User: The target is a putative methyltransferase from Clostridiaceae.

Target sequence: MDKITLLKMIYEKESAVNQVDDQNISLEDLISGDRKLRKLISDLQSEQLVQYTNSKITLTNMGKYLAKIL

Starting nanobody, numbered sequentially: QVQLQESGGGLVQAGGSLRLSCAASGGSISNAVLAWFRQAPGKAREFAAGISVSGRDIDYEDSVKGRFTISRDNAKNTMYLQMNSLKPEDTAVYYCAAVYVYYDRSTREWDLDIYWGKGTQVTVSS

Predicted complex (target, then binder):
Amino acid sequence: MDKITLLKMIYEKESAVNQVDDQNISLEDLISGDRKLRKLISDLQSEQLVQYTNSKITLTNMGKYLAKIL
Amino acid sequence: QVQLQESGGGLVQAGGSLRLSCAASGGSISNAVLAWFRQAPGKAREFAAGISVSGRDIDYEDSVKGRFTISRDNAKNTMYLQMNSLKPEDTAVYYCAAVYVYYDRSTREWDLDIYWGKGTQVTVSS
Repeated sequence: MDKITLLKMIYEKESAVNQVDDQNISLEDLISGDRKLRKLISDLQSEQLVQYTNSKITLTNMGKYLAKIL
Repeated sequence: QVQLQESGGGLVQAGGSLRLSCAASGGSISNAVLAWFRQAPGKAREFAAGISVSGRDIDYEDSVKGRFTISRDNAKNTMYLQMNSLKPEDTAVYYCAAVYVYYDRSTREWDLDIYWGKGTQVTVSS
């Protein structure tokens, strides 16, 4: 797992959210059990590609763009 | 350290045109994904146009498609945004960005560095 793969995973998760589906395991739960994943999120945050909004990790507009094209 | 400097902003009447430039120093843009973002008053900075390293993949925000043209001139180390048929809603500070993606074979990880310009004001009067 690397920074760019994680960025794309977050993008796919945000894009796959349908109108009524709220049952997927949260990214925040996955991060709690994985030190490497926490470091990658911290790195993406420092690059301003992700942000915390109300305890939820979301893509910034730059993050969405890069996830789409990389 | 790459440094980016935008120029070409200003005041223009609706229907007019402007060309923005983003000149890089301290490093080459030839290996970078390049983009223009814009920030209207009271809004988040939002994607406007992007161009791949090769120049073959170009993306536009729907509201500017057909009116704006992004291009790159690697020999001059400069990216451009041609803005035609300008509207008052195009009023914003325009930022260029350069993204360098690289693979570290020692760690077997992909990584990136992002550089932003300082911004140039575009004001479109009705």

Reply: All structures and outcomes here are computed predictions, not measurements.

User: The first step is D59T+L112N+I114V. Binder D59 touches target Y65, L112 touches target I4 and L49, and I114 touches L49. True or false: this variant would outperform the start.

Reply: False, it is predicted to underperform. N112 hydrogen-bonds to target K3 and E47, but both L49 contacts disappear and T59 only grazes Y65. Polar bonds may not repay the lost packing.

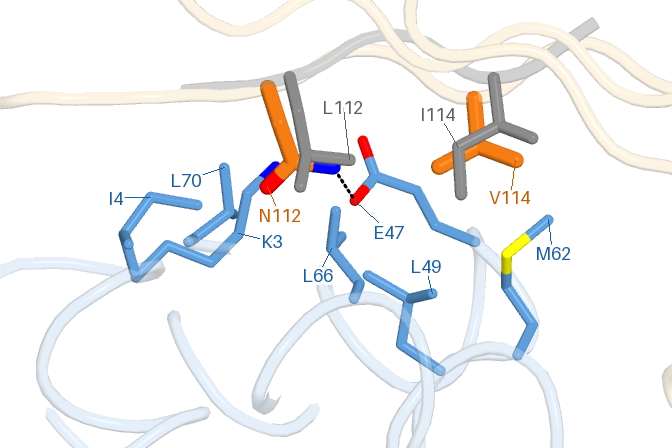
L112N+I114V near target K3, I4, E47 and L49, with old side chains gray, new ones orange and target residues blue. These views use one predicted model apiece and draw its polar contacts as dashes; the text follows the consensus of the predictions, so the two can differ.

User: W110 contacts target D2 and I4, and D111 salt-bridges target K3. Does W110Y+D111Q improve binding?

Reply: No, predicted binding worsens, and no reliable pose emerges. Removing the charge facing K3 may contribute.

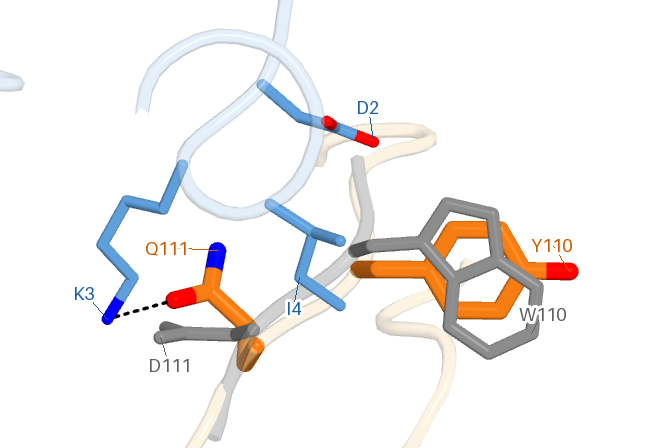
W110Y+D111Q beside target D2, K3 and I4.

User: V33 rests on target I69, and G50 grazes Y65. Does V33T+G50R reduce affinity?

Reply: Yes, predicted affinity drops sharply. The pose is uncertain, but a polar threonine and a bulky, charged arginine probably suit this hydrophobic patch poorly.

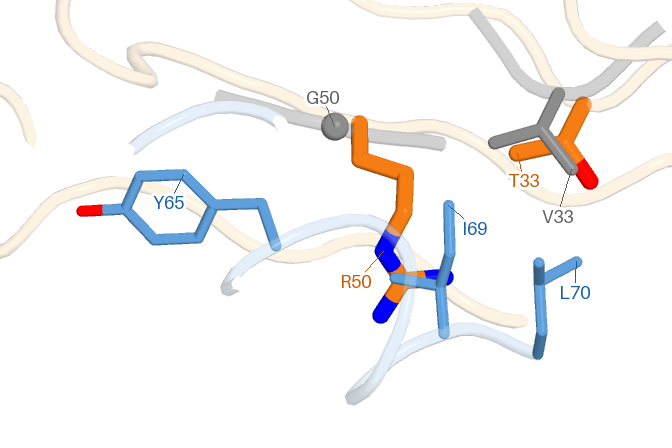
V33T+G50R beside target Y65, I69 and L70.

User: L34 skims target Y65, V101 touches I4 and L70, and D111 pairs with K3. Gain, loss or no change from L34V+V101I+D111S?

Reply: A predicted loss. V34 has no stable contact, I101 keeps only L70, and S111 reduces the salt bridge to a hydrogen bond. Either CDR3 mutation could be responsible.

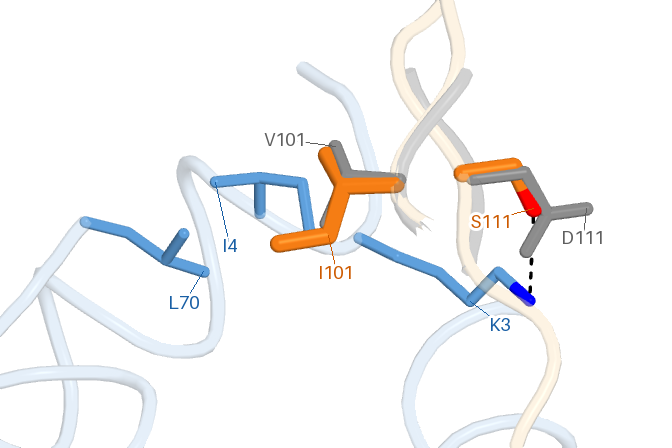
V101I+D111S beside target K3, I4 and L70.

User: D59 lies against target Y65, while Y103 has no stable partner. True or false: D59Y+Y103W would outperform the incumbent.

Reply: False, the two are predicted to roughly tie. Y59 reaches target I69 and binder L34 bonds to Y65, perhaps offset by L112 leaving target I4. The start remains the incumbent.

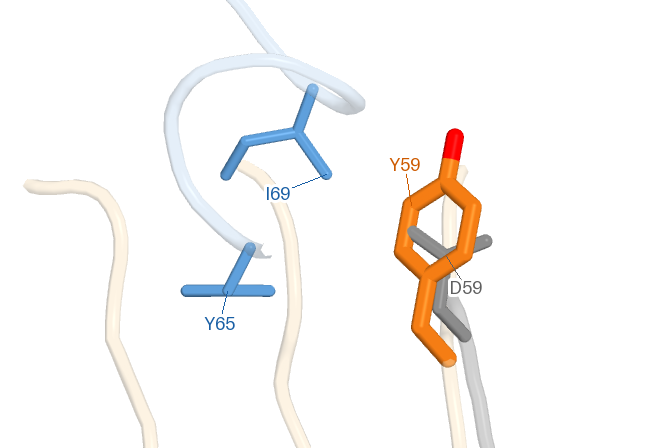
D59Y beside target Y65 and I69.

User: I51 grazes target Y65, A97 grazes M62, and W110 contacts D2 and I4. Does I51V+A97G+W110F improve binding?

Reply: Yes, predicted binding improves, and this becomes the incumbent. V51 gains a backbone hydrogen bond to Y65, F110 keeps only the D2 bond, and G97 has no stable contact. The new bond may help, but no mutation is isolated.

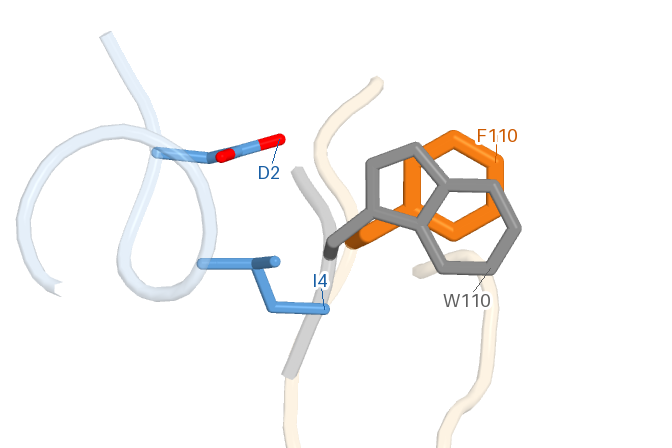
W110F beside target D2 and I4.

User: V33 now touches target L66 and I69, F110 bonds to D2, and I114 meets E47. Does V33T+F110W+I114K reduce affinity?

Reply: Yes, modelled affinity falls steeply, with no dependable pose. Since the start accommodates W110, the polar replacements at 33 and 114 are likelier causes.

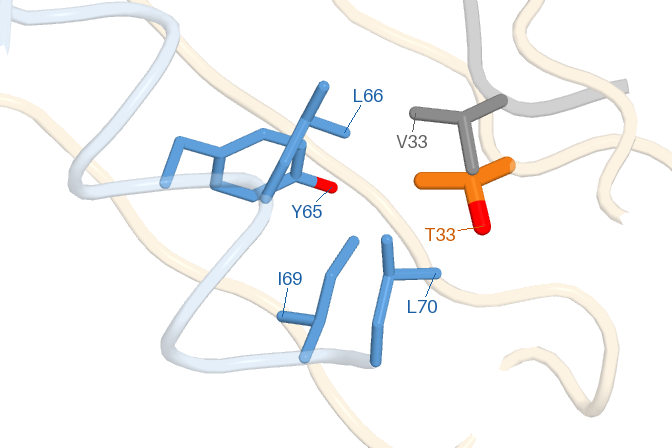
V33T beside target Y65, L66, I69 and L70.

User: D57 contacts target Y65 and I69, I58 skims Y65, and I114 meets E47. Gain, loss or no change from D57M+I58L+I114V?

Reply: A large predicted loss. Without a trustworthy pose, contacts cannot explain it.

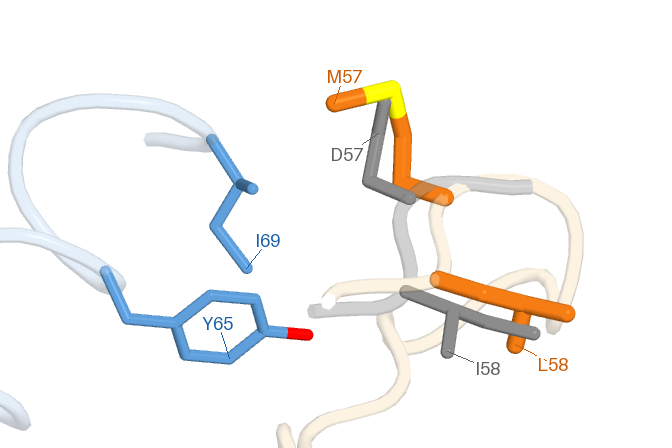
D57M+I58L beside target Y65 and I69.

User: V51 and S52 both make backbone hydrogen bonds to target Y65. True or false: V51T+S52L would outperform the incumbent.

Reply: False, it is expected to fare far worse. T51 keeps its bond, but L52 trades its own for I69 packing, and binder V33, A35 and F47 lose contacts with target L66 or M62. Leucine's bulk may displace the binder.

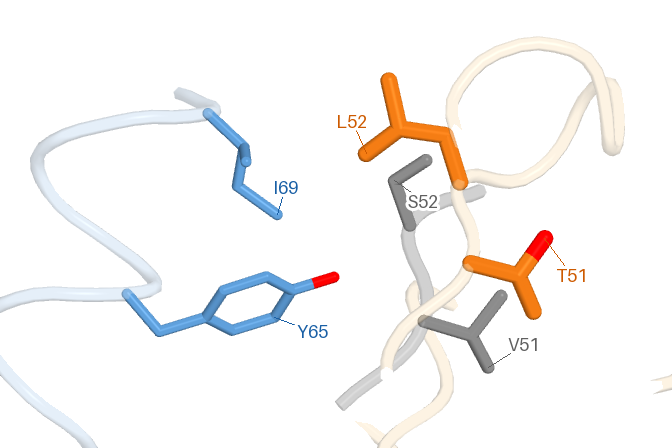
V51T+S52L beside target Y65 and I69.

User: A35 touches target M62, and D111 pairs with K3 near target E47. Does A35D+D111E improve binding?

Reply: No, predicted binding is much worse, and the pose is unresolved. A charge against hydrophobic M62 is plausibly costly, though the longer glutamate could also hurt.

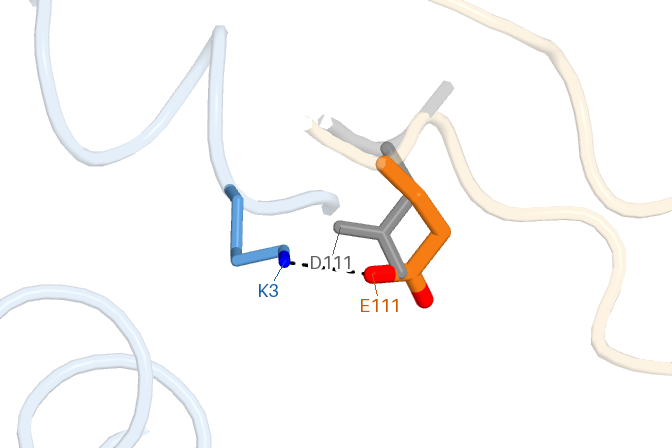
D111E beside target K3.

User: V51 and D57 bond to target Y65, D57 also touches I69, and V101 covers I4 and L70. Does V51Q+D57S+V101T reduce affinity?

Reply: Yes, computed affinity decreases. Q51 and T101 retain their contacts, but S57 disengages, and binder A35, D59 and E61 lose their links to target M62, K68 and N61, respectively. Those losses probably add up.

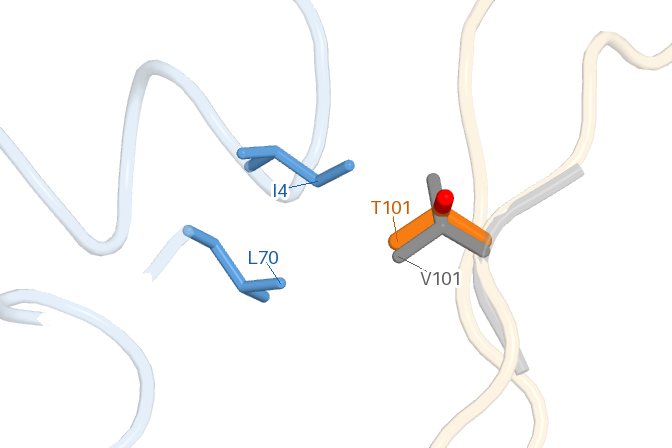
V101T beside target I4 and L70.

User: With D57 on target Y65 and I69, and I114 on E47, is D57S+I114T a gain, a loss or no change?

Reply: A large predicted loss. T114 bonds to the E47 backbone and touches L49, but S57 disengages again, and binder A35 and F47 leave target M62. The new contacts apparently cannot compensate.

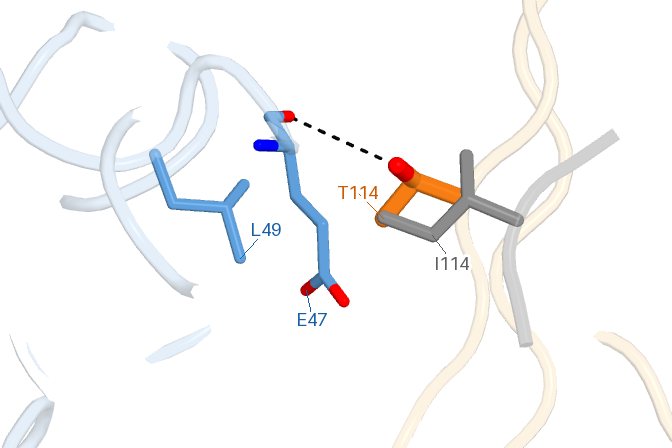
I114T beside target E47 and L49.

User: F110 bonds to target D2, and I114 touches E47. True or false: F110W+I114M would outperform the incumbent.

Reply: True, it is predicted to bind better and is carried forward. W110 keeps the bond and adds I4 packing, while M114 and binder L112 reach target L49. The larger ring and flexible methionine may cover these hydrophobic residues more fully.

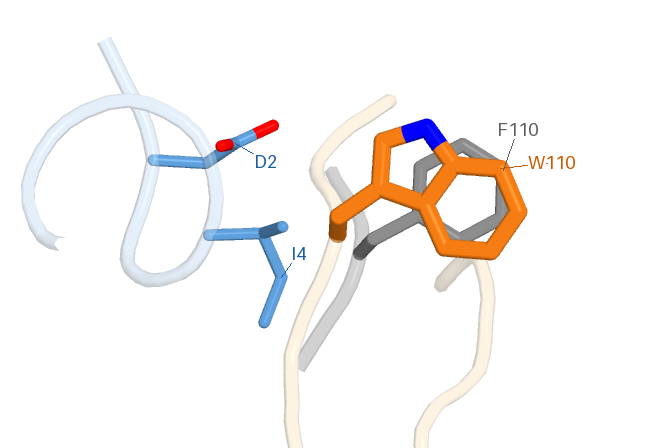
F110W beside target D2 and I4.

User: V33 touches target L66 and I69, V51 bonds to Y65, and D59 touches Y65 and salt-bridges K68. Does V33I+V51I+D59Y improve binding?

Reply: Yes, in the predictions, making this the incumbent. I33 keeps both partners and Y59 lies against Y65, although the salt bridge and position 51's bond disappear. Larger nonpolar surfaces may outweigh those losses.

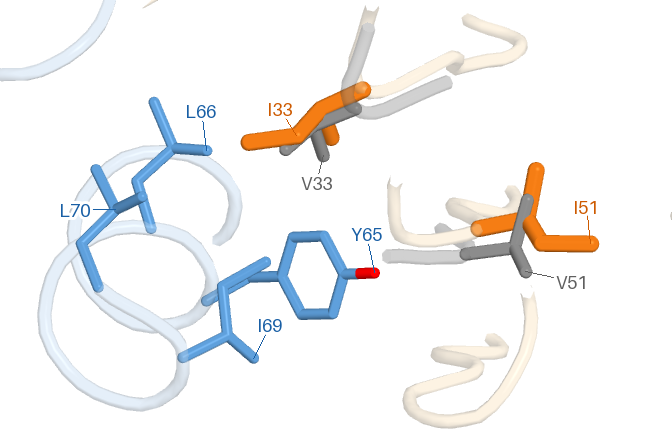
V33I+V51I beside target Y65, L66, I69 and L70.

User: W110 contacts target D2 and I4, and M114 touches E47 and L49. Does W110Y+M114N reduce affinity?

Reply: Yes, predicted affinity declines. Y110 preserves both contacts, but N114 merely brushes E47, and binder L112 also leaves L49. Uncovering that leucine is the likely cost.

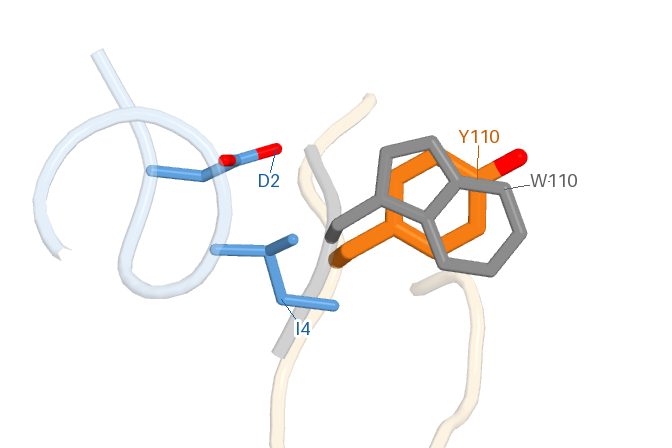
W110Y beside target D2 and I4.

User: G50 skims target Y65, D57 contacts Y65 and I69, and V101 covers I4 and L70. Gain, loss or no change from G50F+D57Y+V101A?

Reply: A large predicted loss. F50 reaches Y65, L66 and I69, but binder positions 52 and 57 lose their Y65 bonds, and A101 scarcely reaches its partners. Crowding in CDR2 and a gap at 101 could both contribute.

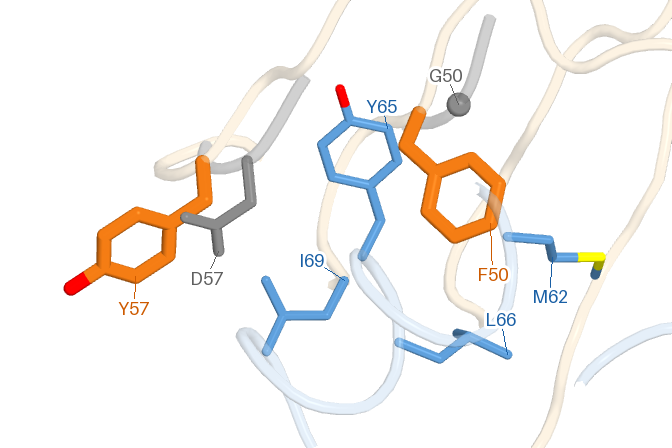
G50F+D57Y beside target M62, Y65, L66 and I69.

User: I33 touches target L66 and I69, Y59 touches Y65, and E109 meets D2 and salt-bridges K36. True or false: I33T+Y59S+E109D would outperform the incumbent.

Reply: False, predicted binding is far weaker. T33 loses I69, S59 offers Y65 less surface, and D109 keeps its bridge but sits close to negatively charged D2. Thinner packing and repulsion are plausible causes.

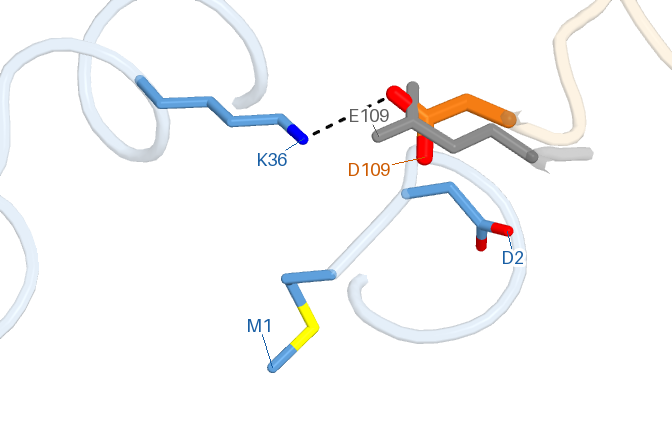
E109D beside target M1, D2 and K36.

User: I58 grazes target Y65, Y59 rests on it, and D111 salt-bridges K3. Does I58R+Y59P+D111N improve binding?

Reply: No, modelled binding is far worse. R58 has no stable partner, P59 still touches Y65, and N111 only hydrogen-bonds to K3. Binder D57 loses both contacts, so proline may distort that strand, compounding the lost salt bridge.

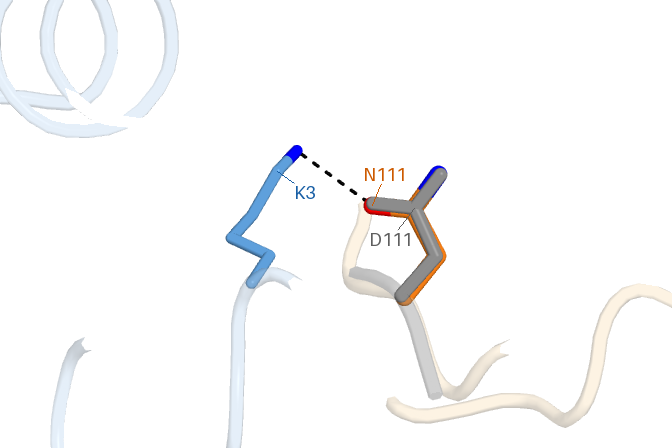
D111N beside target K3.

User: Which design is best overall?

Reply: The incumbent from step 14, predicted to bind far better than the start, with a confidently modelled interface. Positions 51 and 110 have reverted, leaving V33I+D59Y+A97G+I114M.

Final sequence: QVQLQESGGGLVQAGGSLRLSCAASGGSISNAILAWFRQAPGKAREFAAGISVSGRDIYYEDSVKGRFTISRDNAKNTMYLQMNSLKPEDTAVYYCGAVYVYYDRSTREWDLDMYWGKGTQVTVSS

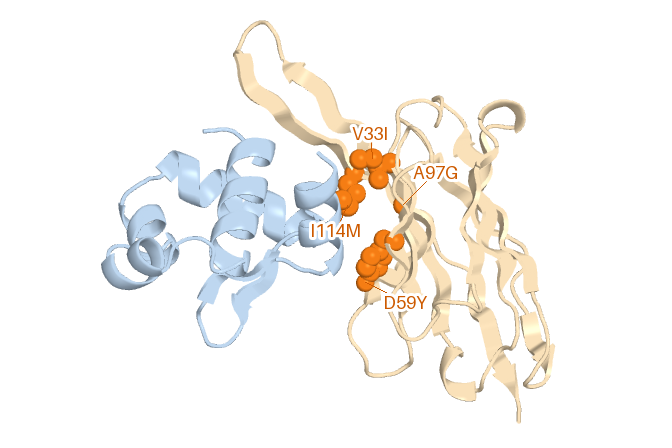
The final complex, with the target pale blue, the binder pale orange and side chains differing from the start as orange spheres.

User: What does this target want from a binder?

Reply: The predictions favor hydrophobic cover for target M62, Y65, L66 and I69, supplied by binder I33, A35, F37, F47 and Y59, with backbone bonds from S52 and D57. In CDR3, they favor nonpolar V101, W110, L112 and M114 over target I4, L49 and L70, plus acidic E109 and D111 facing target K36 and K3.

They disfavor polar residues at binder positions 33, 35, 112 and 114, bulk at 50 and 52, and replacing D57, V101 or D111. Because every step combines mutations, each single-position preference remains an inference.